# Designing a minibinder against a PadR family regulator

The target is a PadR family transcriptional regulator from Streptomycetaceae.

Target sequence: MEETSAPRAQWLRGVLDMCLLALMAEAPIYGYEMAVRLGEVGLDVADGSIYPALARLRKRQLVEVERRTGGGGPARTYYRPSAAGFQMLRSWTRDWNEFATSIGSIVTRTAGKES

Starting minibinder: SLSPEDQAEILAAFLPFLEKPGLTDEDVDAAFEAGMRVARRLLGLPSESDPPTEEQFDEQEEVFEVLREELERQ

Backbone model:
Amino acid sequence: MEETSAPRAQWLRGVLDMCLLALMAEAPIYGYEMAVRLGEVGLDVADGSIYPALARLRKRQLVEVERRTGGGGPARTYYRPSAAGFQMLRSWTRDWNEFATSIGSIVTRTAGKES
Amino acid sequence: SLSPEDQAEILAAFLPFLEKPGLTDEDVDAAFEAGMRVARRLLGLPSESDPPTEEQFDEQEEVFEVLREELERQ
């Protein structure tokens, strides 16, 4: 498989903040875990891409952070949505679903017009 | 931890992207990308194309916090 699909990587950069916020909403999570989770669904991101997204989410006060010492391991910064973050996630998810449906209505219909 | 000279080198790569009013997300992305690239080199971490280990992520996260605080000073 190709190392990186340029269109997919470019598309992910536009929605990365939403994806990270969604992962945080499932349970408090730290940066490495977010990168692993994205990779598990085929959304590989360079380390440099996740850090600007985390900075944006913190600047907008859409996340809360807690430094935790886990079970004898090193301390890590855990992220979870703030109240505003949960509201933004709902709005972003709705907007994304509408956008994806619109795009699908065009590209699926075009692909189905073989005759 | 990084020496003052190492921190200065990281900041020298980071700050130029922020030297304007009305910063865009692209400016902030470029600043972090440049700063973290220098930091990874100074910490002896693998290139951006190689997935880092959990411990390497932890090291990068400490640098990220320094750069984030500097961004807020701008």

All structures and binding effects here are computational predictions, not experimental measurements.

## Helix 3 and the target's arginines

Round 1 makes the mutation R68Q in the binder's helix 3, where Arg68 lies against target Arg58, one positive charge beside another. With R68Q in place, the binder is predicted to bind much better. Gln68 still packs against that arginine, so relief of charge repulsion is the likely reason. Binder Glu61 also gains a hydrogen bond to target Thr77. This design becomes the template, the best so far, on which subsequent mutations are made.

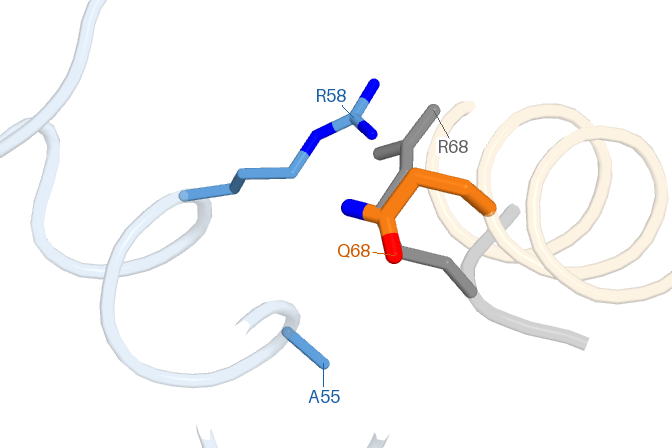
R68Q beside target Ala55 and Arg58, with the old side chain gray, the new one orange and target residues blue. Dashes in these pictures mark polar contacts in a single prediction; some don't hold up in repeat predictions, and the text doesn't count them.

Round 2 tests E54R/E61R in the same helix. Binder Glu54 hydrogen-bonds to target Tyr30, touches Tyr32 and forms a salt bridge with Arg76, while binder Glu61 hydrogen-bonds to target Thr77. Predicted affinity worsens sharply, and the template stands. The binder cannot be placed reliably, so its new contacts are unknown. Reversing two charges near target Arg76 plausibly turns attraction into repulsion.

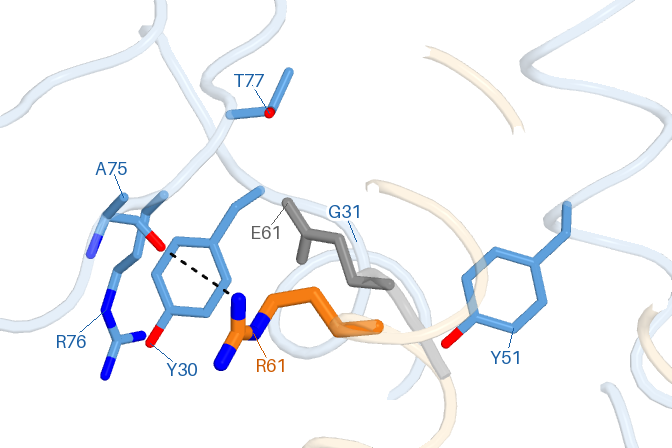
E61R with target Tyr30, Tyr51, Arg76 and Thr77.

Round 3 introduces D58Y/Q68D. Binder Asp58 touches target Pro74 and pairs with Arg76; binder Gln68 rests on target Arg58. The outcome is a large predicted loss of binding, and neither mutation is kept. The new Asp68 forms a salt bridge with target Arg58, but Tyr58 merely packs against target Arg76. The ion pair lost may matter more than the one gained, although the two effects cannot be separated.

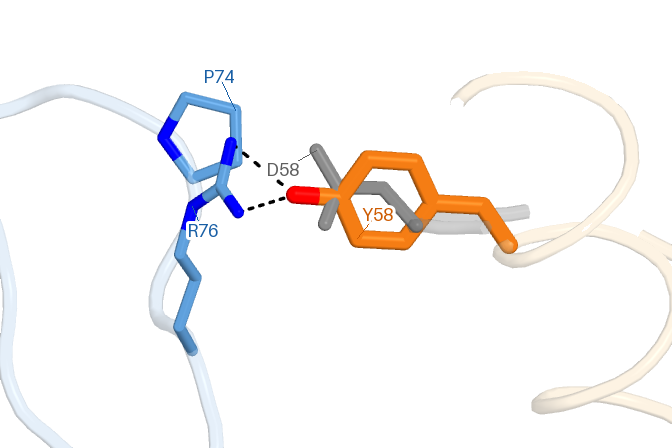
D58Y with target Pro74 and Arg76.

## The aromatic positions

Round 4 makes F57M in helix 3, where binder Phe57 nestles among target Gly31, Tyr32, Ala35, Ile50 and Tyr51. The mutation rates as neutral for predicted binding, leaving the template unchanged. Met57 no longer reaches target Ala35 or Ile50, but it keeps the other contacts and its backbone hydrogen-bonds to target Tyr51. Filling this site completely appears unnecessary.

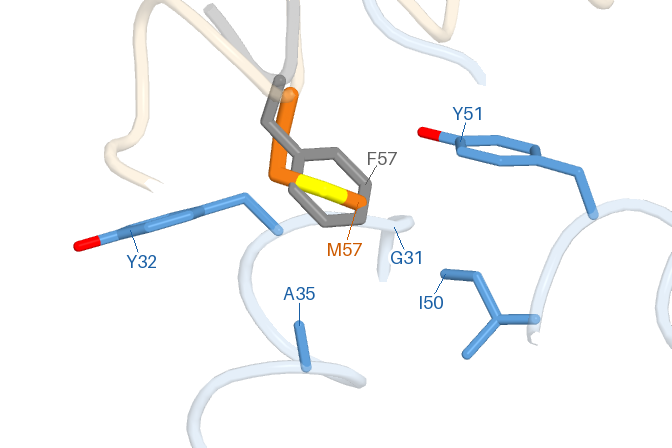
F57M among target Gly31, Tyr32, Ala35, Ile50 and Tyr51.

Round 5 combines F32Y/Q60Y. Binder Phe32, in helix 2, packs against target Ala55, and binder Gln60, in helix 3, against target Tyr51. With these tyrosines in place, the binder is expected to bind worse, so both are discarded. Both contacts survive, and Tyr60 adds a hydrogen bond to target Asp47. However, binder Arg40 loses its bond to that aspartate's backbone, and binder Asp25 its salt bridge to target Lys59. The extra bulk may disturb neighboring interactions.

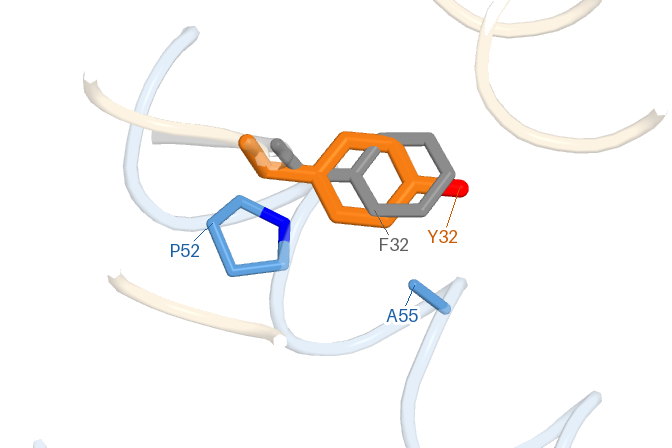
F32Y with target Pro52 and Ala55.

Round 6 tests F64Y/E65Q in helix 3. Binder Phe64 covers target Tyr51, Leu54 and Ala55, while binder Glu65 pairs with target Arg58 and hydrogen-bonds to Thr77. Computed affinity worsens, and the template stays. Tyr64 hydrogen-bonds to the backbone of target Ala55, and Gln65 to target Arg58 and Tyr79. These bonds may not repay the loss of a salt bridge or the cost of placing a hydroxyl on a nonpolar patch.

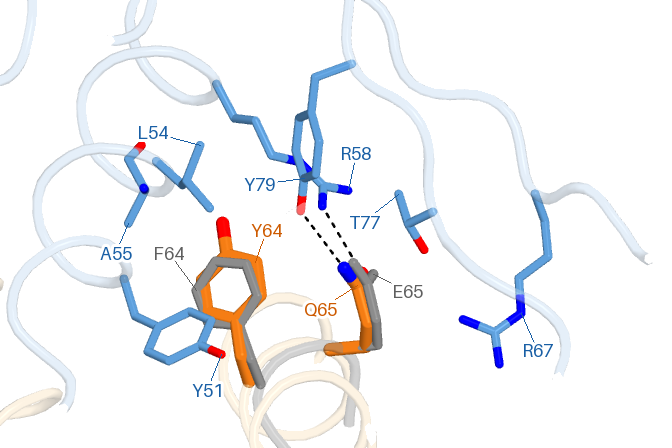
F64Y/E65Q with target Tyr51, Leu54, Ala55, Arg58, Thr77 and Tyr79.

Round 7 makes F57D, replacing the binder ring that sits between target Tyr32, Tyr51 and their neighbors. The predicted outcome is no real change in binding, and the template keeps Phe57. Asp57 touches target Tyr32 and hydrogen-bonds to Tyr51, while binder Glu33 and Glu61 pick up packing contacts. These gains may offset the missing ring, showing that a well-packed residue need not be indispensable.

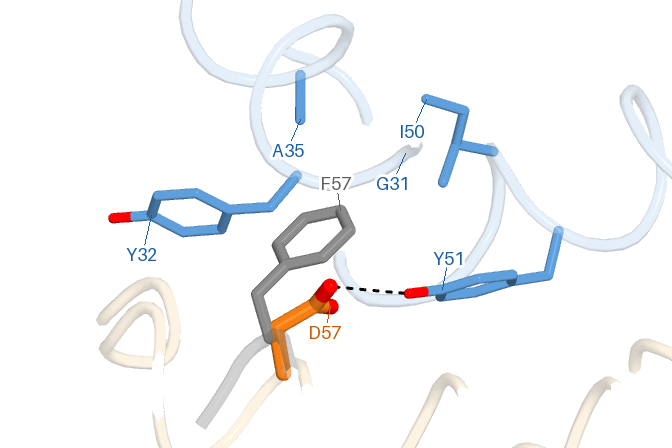
F57D among target Gly31, Tyr32, Ala35, Ile50 and Tyr51.

Round 8 makes F32L, changing the binder side chain that rests on target Ala55. This mutation counts as neutral for modelled binding and is not adopted. Leu32 packs against target Pro52 instead, suggesting that a somewhat smaller hydrophobic group can serve on this stretch of target helix.

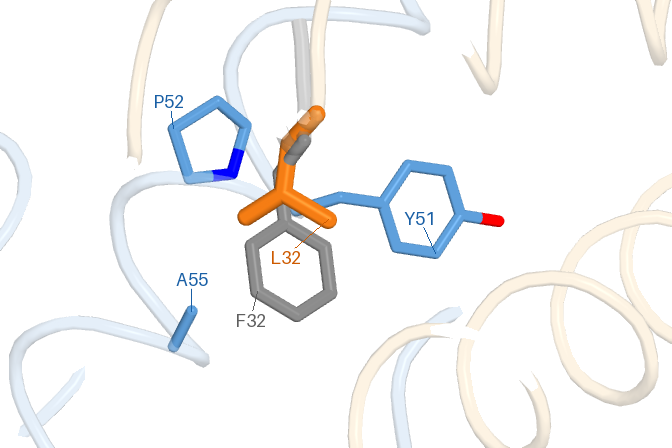
F32L with target Tyr51, Pro52 and Ala55.

## Helix 2 and the following loop

Round 9 introduces D29F in helix 2, where binder Asp29 packs against target Arg56 and forms a salt bridge with it. With D29F in place, the binder is predicted to bind about as well, and the template remains. Phe29 lies against the arginine, and binder Glu62 gains a salt bridge to target Arg67. Together these may compensate for the lost ion pair.

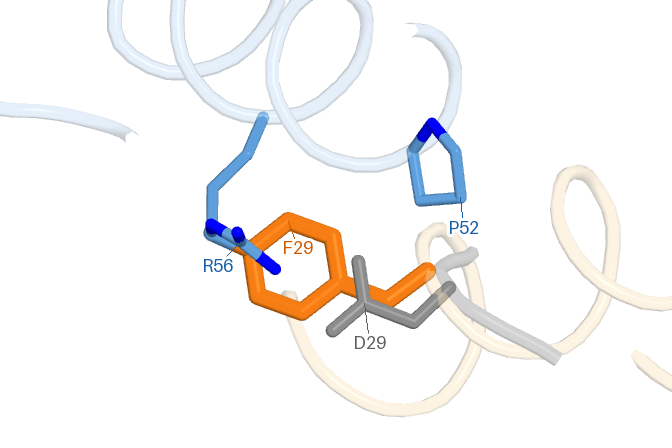
D29F with target Pro52 and Arg56.

Round 10 shortens a loop residue with E48D; binder Glu48 touches target Asp47. Predicted affinity is maintained, and the mutation is not carried forward. Asp48 only grazes the target aspartate, and a contact between two acids probably offered little to begin with.

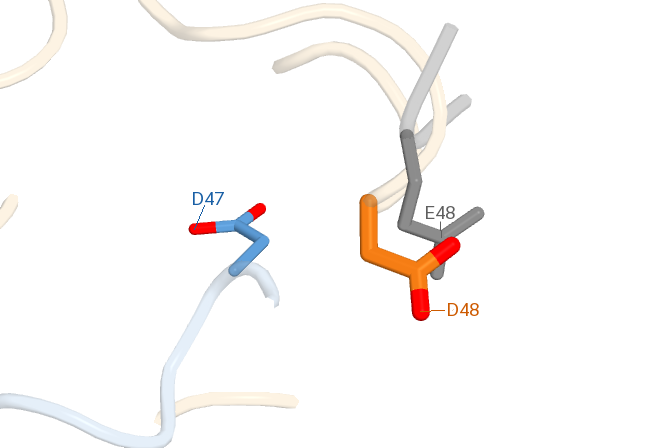
E48D near target Asp47.

## Along the two contact helices

Round 11 tests E61D/Q68W. Binder Glu61 hydrogen-bonds to the side chain and backbone of target Thr77, and binder Gln68 packs against target Arg58. The outcome is a predicted gain in binding, making this the new template. Asp61 switches to a hydrogen bond with target Tyr51, while Trp68 spreads across target Ala55, Arg58 and Lys59. A broad, uncharged ring suits the long stems of arginine and lysine, though either mutation could account for the gain.

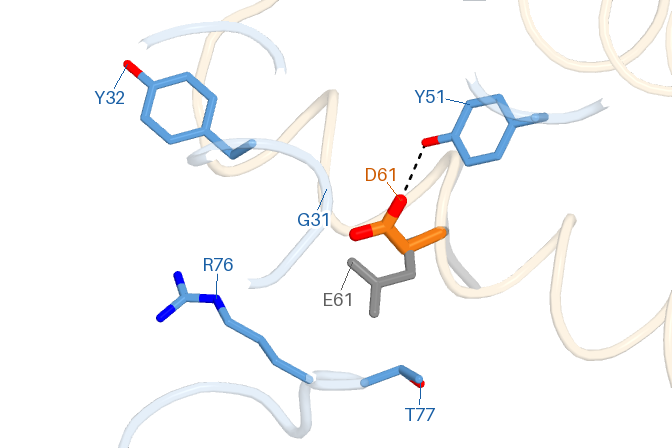
E61D with target Tyr32, Tyr51, Arg76 and Thr77.

Round 12 makes F32A/E54D. Binder Phe32 now contacts both target Pro52 and Ala55, and binder Glu54 engages target Tyr30, Tyr32 and Arg76. The pair rates as a major setback for predicted binding and is dropped. Ala32 reaches only the proline; Asp54 keeps the salt bridge but loses the hydrogen bond to target Tyr30. Lost hydrophobic cover, shorter reach or both could be responsible.

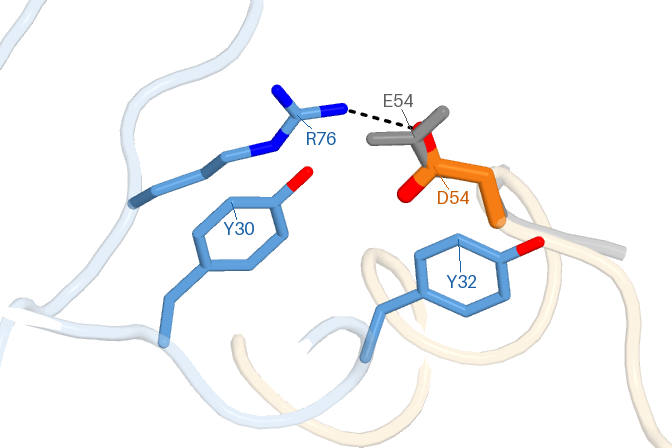
E54D with target Tyr30, Tyr32 and Arg76.

Round 13 introduces Q60N/F64L. Both original binder residues touch target Tyr51, and Phe64 extends to target Leu54 and Ala55. With these mutations in place, the binder is expected to bind far worse, so the template holds. Asn60 and Leu64 each touch only the tyrosine, and binder Asp61 loses its hydrogen bond to it. The smaller side chains probably leave this surface poorly covered.

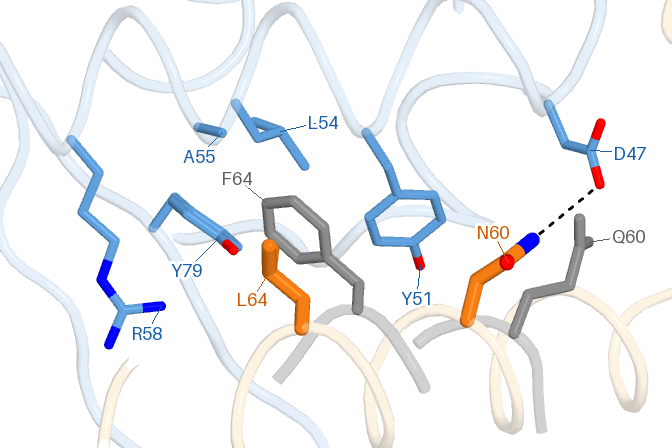
Q60N/F64L with target Asp47, Tyr51, Leu54, Ala55 and Arg58.

Round 14 combines V28E/D50E. Binder Val28, in helix 2, only brushes target Ala55 and Lys59, and the binder's loop residue Asp50 has no persistent target contact. Predicted affinity improves, and both mutations enter the template. Glu28 packs against target Lys59 and forms a salt bridge with it, whereas Glu50 still makes no lasting contact. The new ion pair is the likelier explanation, although V28E is not tested alone.

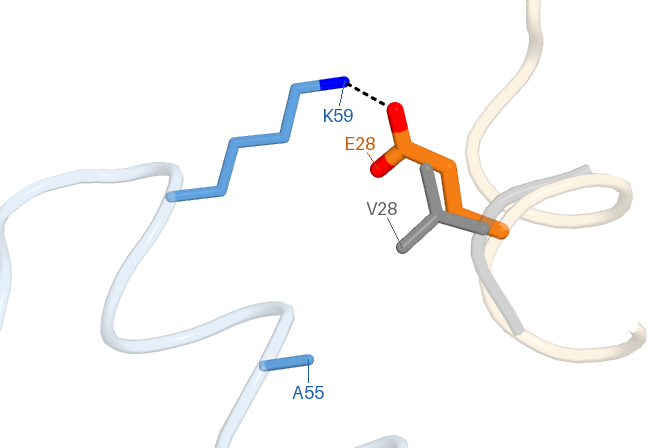
V28E with target Ala55 and Lys59.

Round 15 tests F57M/D61E. Binder Phe57 occupies its site between the target tyrosines, and binder Asp61 hydrogen-bonds to target Tyr51. The computed outcome is a loss of binding, and neither mutation is retained. Met57 again misses target Ala35 and Ile50; Glu61 leaves Tyr51 for target Arg67, Arg76 and Thr77. Because F57M alone was neutral, suspicion falls on D61E, but that comparison comes from an earlier template.

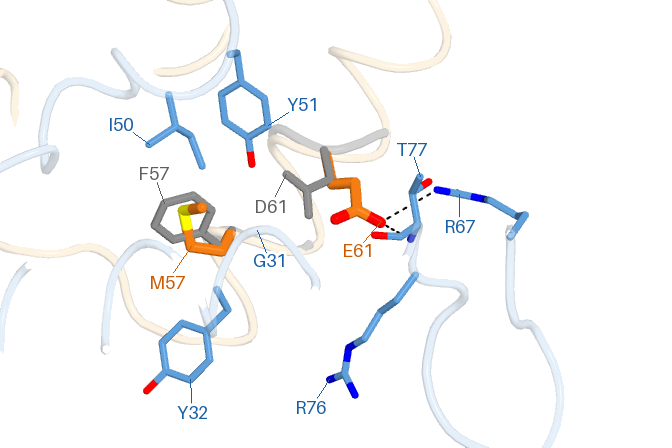
F57M/D61E with target Tyr32, Ile50, Tyr51, Arg67, Arg76 and Thr77.

## The target helix from Tyr51 to Lys59

Round 16 makes D29Q. In this template, binder Asp29 packs against target Pro52 and Arg56 and forms a salt bridge with the latter. The mutation counts against predicted binding and is set aside. Gln29 keeps the proline contact but offers the arginine only a neutral hydrogen bond, probably a weaker interaction.

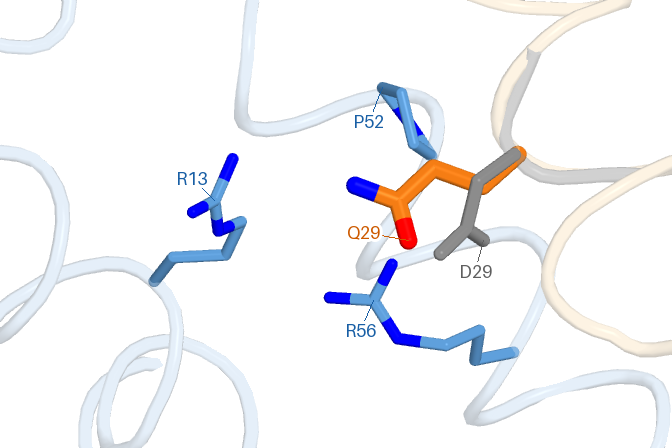
D29Q with target Arg13, Pro52 and Arg56.

Round 17 tries D29L, replacing the same binder partner of target Pro52 and Arg56. With D29L in place, the binder is predicted to bind worse, and Asp29 stays. Leu29 packs against target Ala55 and Arg56 without a salt bridge, and binder Phe32 loses touch with target Pro52. The charge appears useful here, though the earlier tolerance of phenylalanine suggests that its value depends on the template or the replacement.

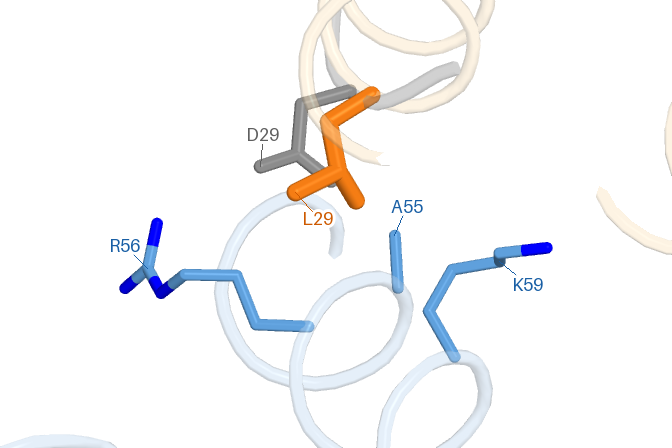
D29L with target Ala55, Arg56 and Lys59, the old binder overlaid on the new pose.

Round 18 introduces D29W/P52V, changing that aspartate along with the binder's own Pro52, a loop residue that rests on target Ala46. Modelled affinity falls steeply, and the template is unchanged. Trp29 touches only target Arg56, Val52 scarcely reaches target Tyr32 and Asp47, and binder Phe32 and Phe57 each lose some packing. Removing the proline may loosen the loop, compounding the loss of the salt bridge.

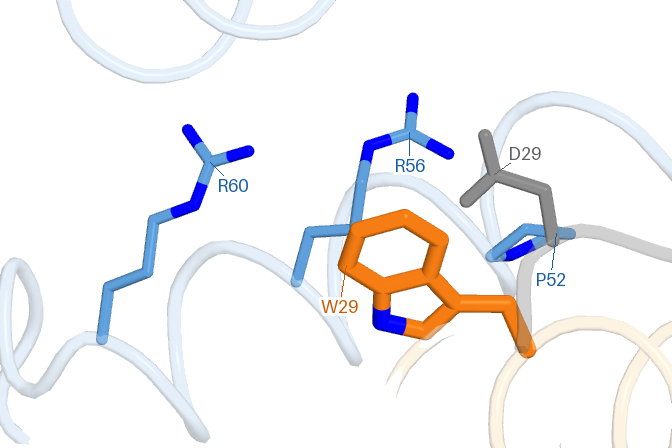
D29W with target Pro52, Arg56 and Arg60.

Round 19 tests F57H/F64Y. The two binder phenylalanines share target Tyr51, with Phe57 also reaching Gly31, Tyr32, Ala35 and Ile50, and Phe64 reaching Leu54 and Ala55. The outcome is a large predicted loss of binding, and the pair is rejected. His57 hydrogen-bonds to target Tyr51, but both new rings pack less widely, the binder shifts, and its Asp29 leaves target Arg56. Since position 57 tolerated a polar residue earlier and both designs containing Tyr64 fare poorly, F64Y is the stronger suspect, though never isolated.

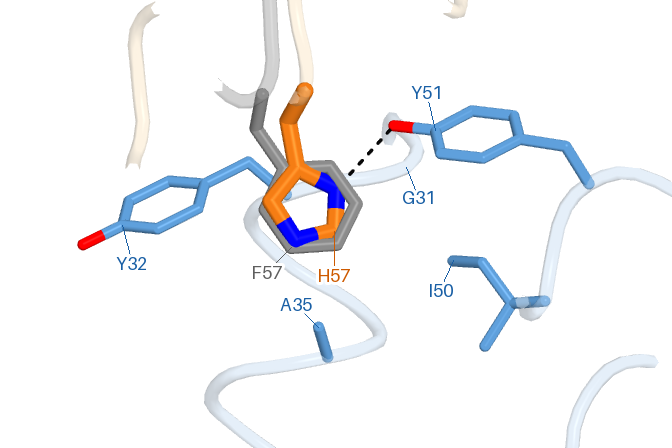
F57H among target Gly31, Tyr32, Ala35, Ile50 and Tyr51.

## What the target wants

The best design is the template from round 14, which differs from the start by V28E/D50E/E61D/R68W. Its interface is modelled with confidence, and it is predicted to bind far better than the starting minibinder.

Final minibinder: SLSPEDQAEILAAFLPFLEKPGLTDEDEDAAFEAGMRVARRLLGLPSESEPPTEEQFDEQDEVFEVLWEELERQ

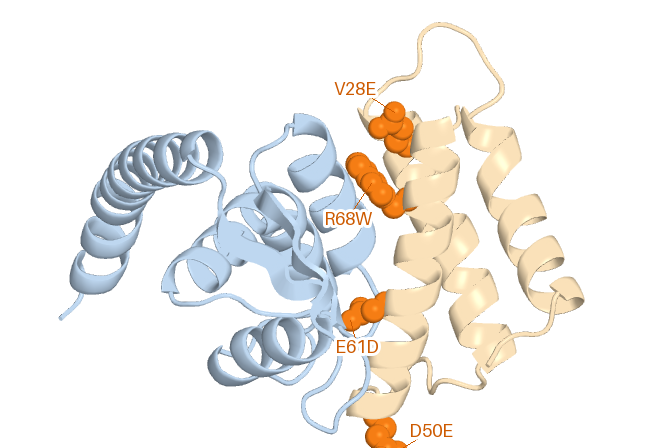
The final complex, with the target pale blue, the binder pale orange and side chains that differ from the start as orange spheres.

The predictions favor a hydrophobic center over target Tyr51, Pro52, Leu54 and Ala55. On the binder, that means phenylalanine at 64 and a sizable nonpolar residue at 32, where leucine is also tolerated. Binder Phe57 packs widely but is more forgiving, and binder Gln60 and Asp61 supply packing and a hydrogen bond to target Tyr51.

Around this center, the predictions favor acids facing the target's positive charges. Binder Glu28 meets target Lys59, Asp29 meets Arg56, Glu54 and Asp58 meet Arg76, Glu62 meets Arg67, and Glu65 meets Arg58. Binder position 68 does best uncharged, with tryptophan in the leading design.

The clearest thing to avoid is a positive charge beside the target's arginines. The predictions also disfavor glutamine or leucine at binder position 29 and, on the weaker evidence of paired mutations, shrinking Phe64, giving it a hydroxyl, cutting Phe32 down to alanine or shortening Glu54.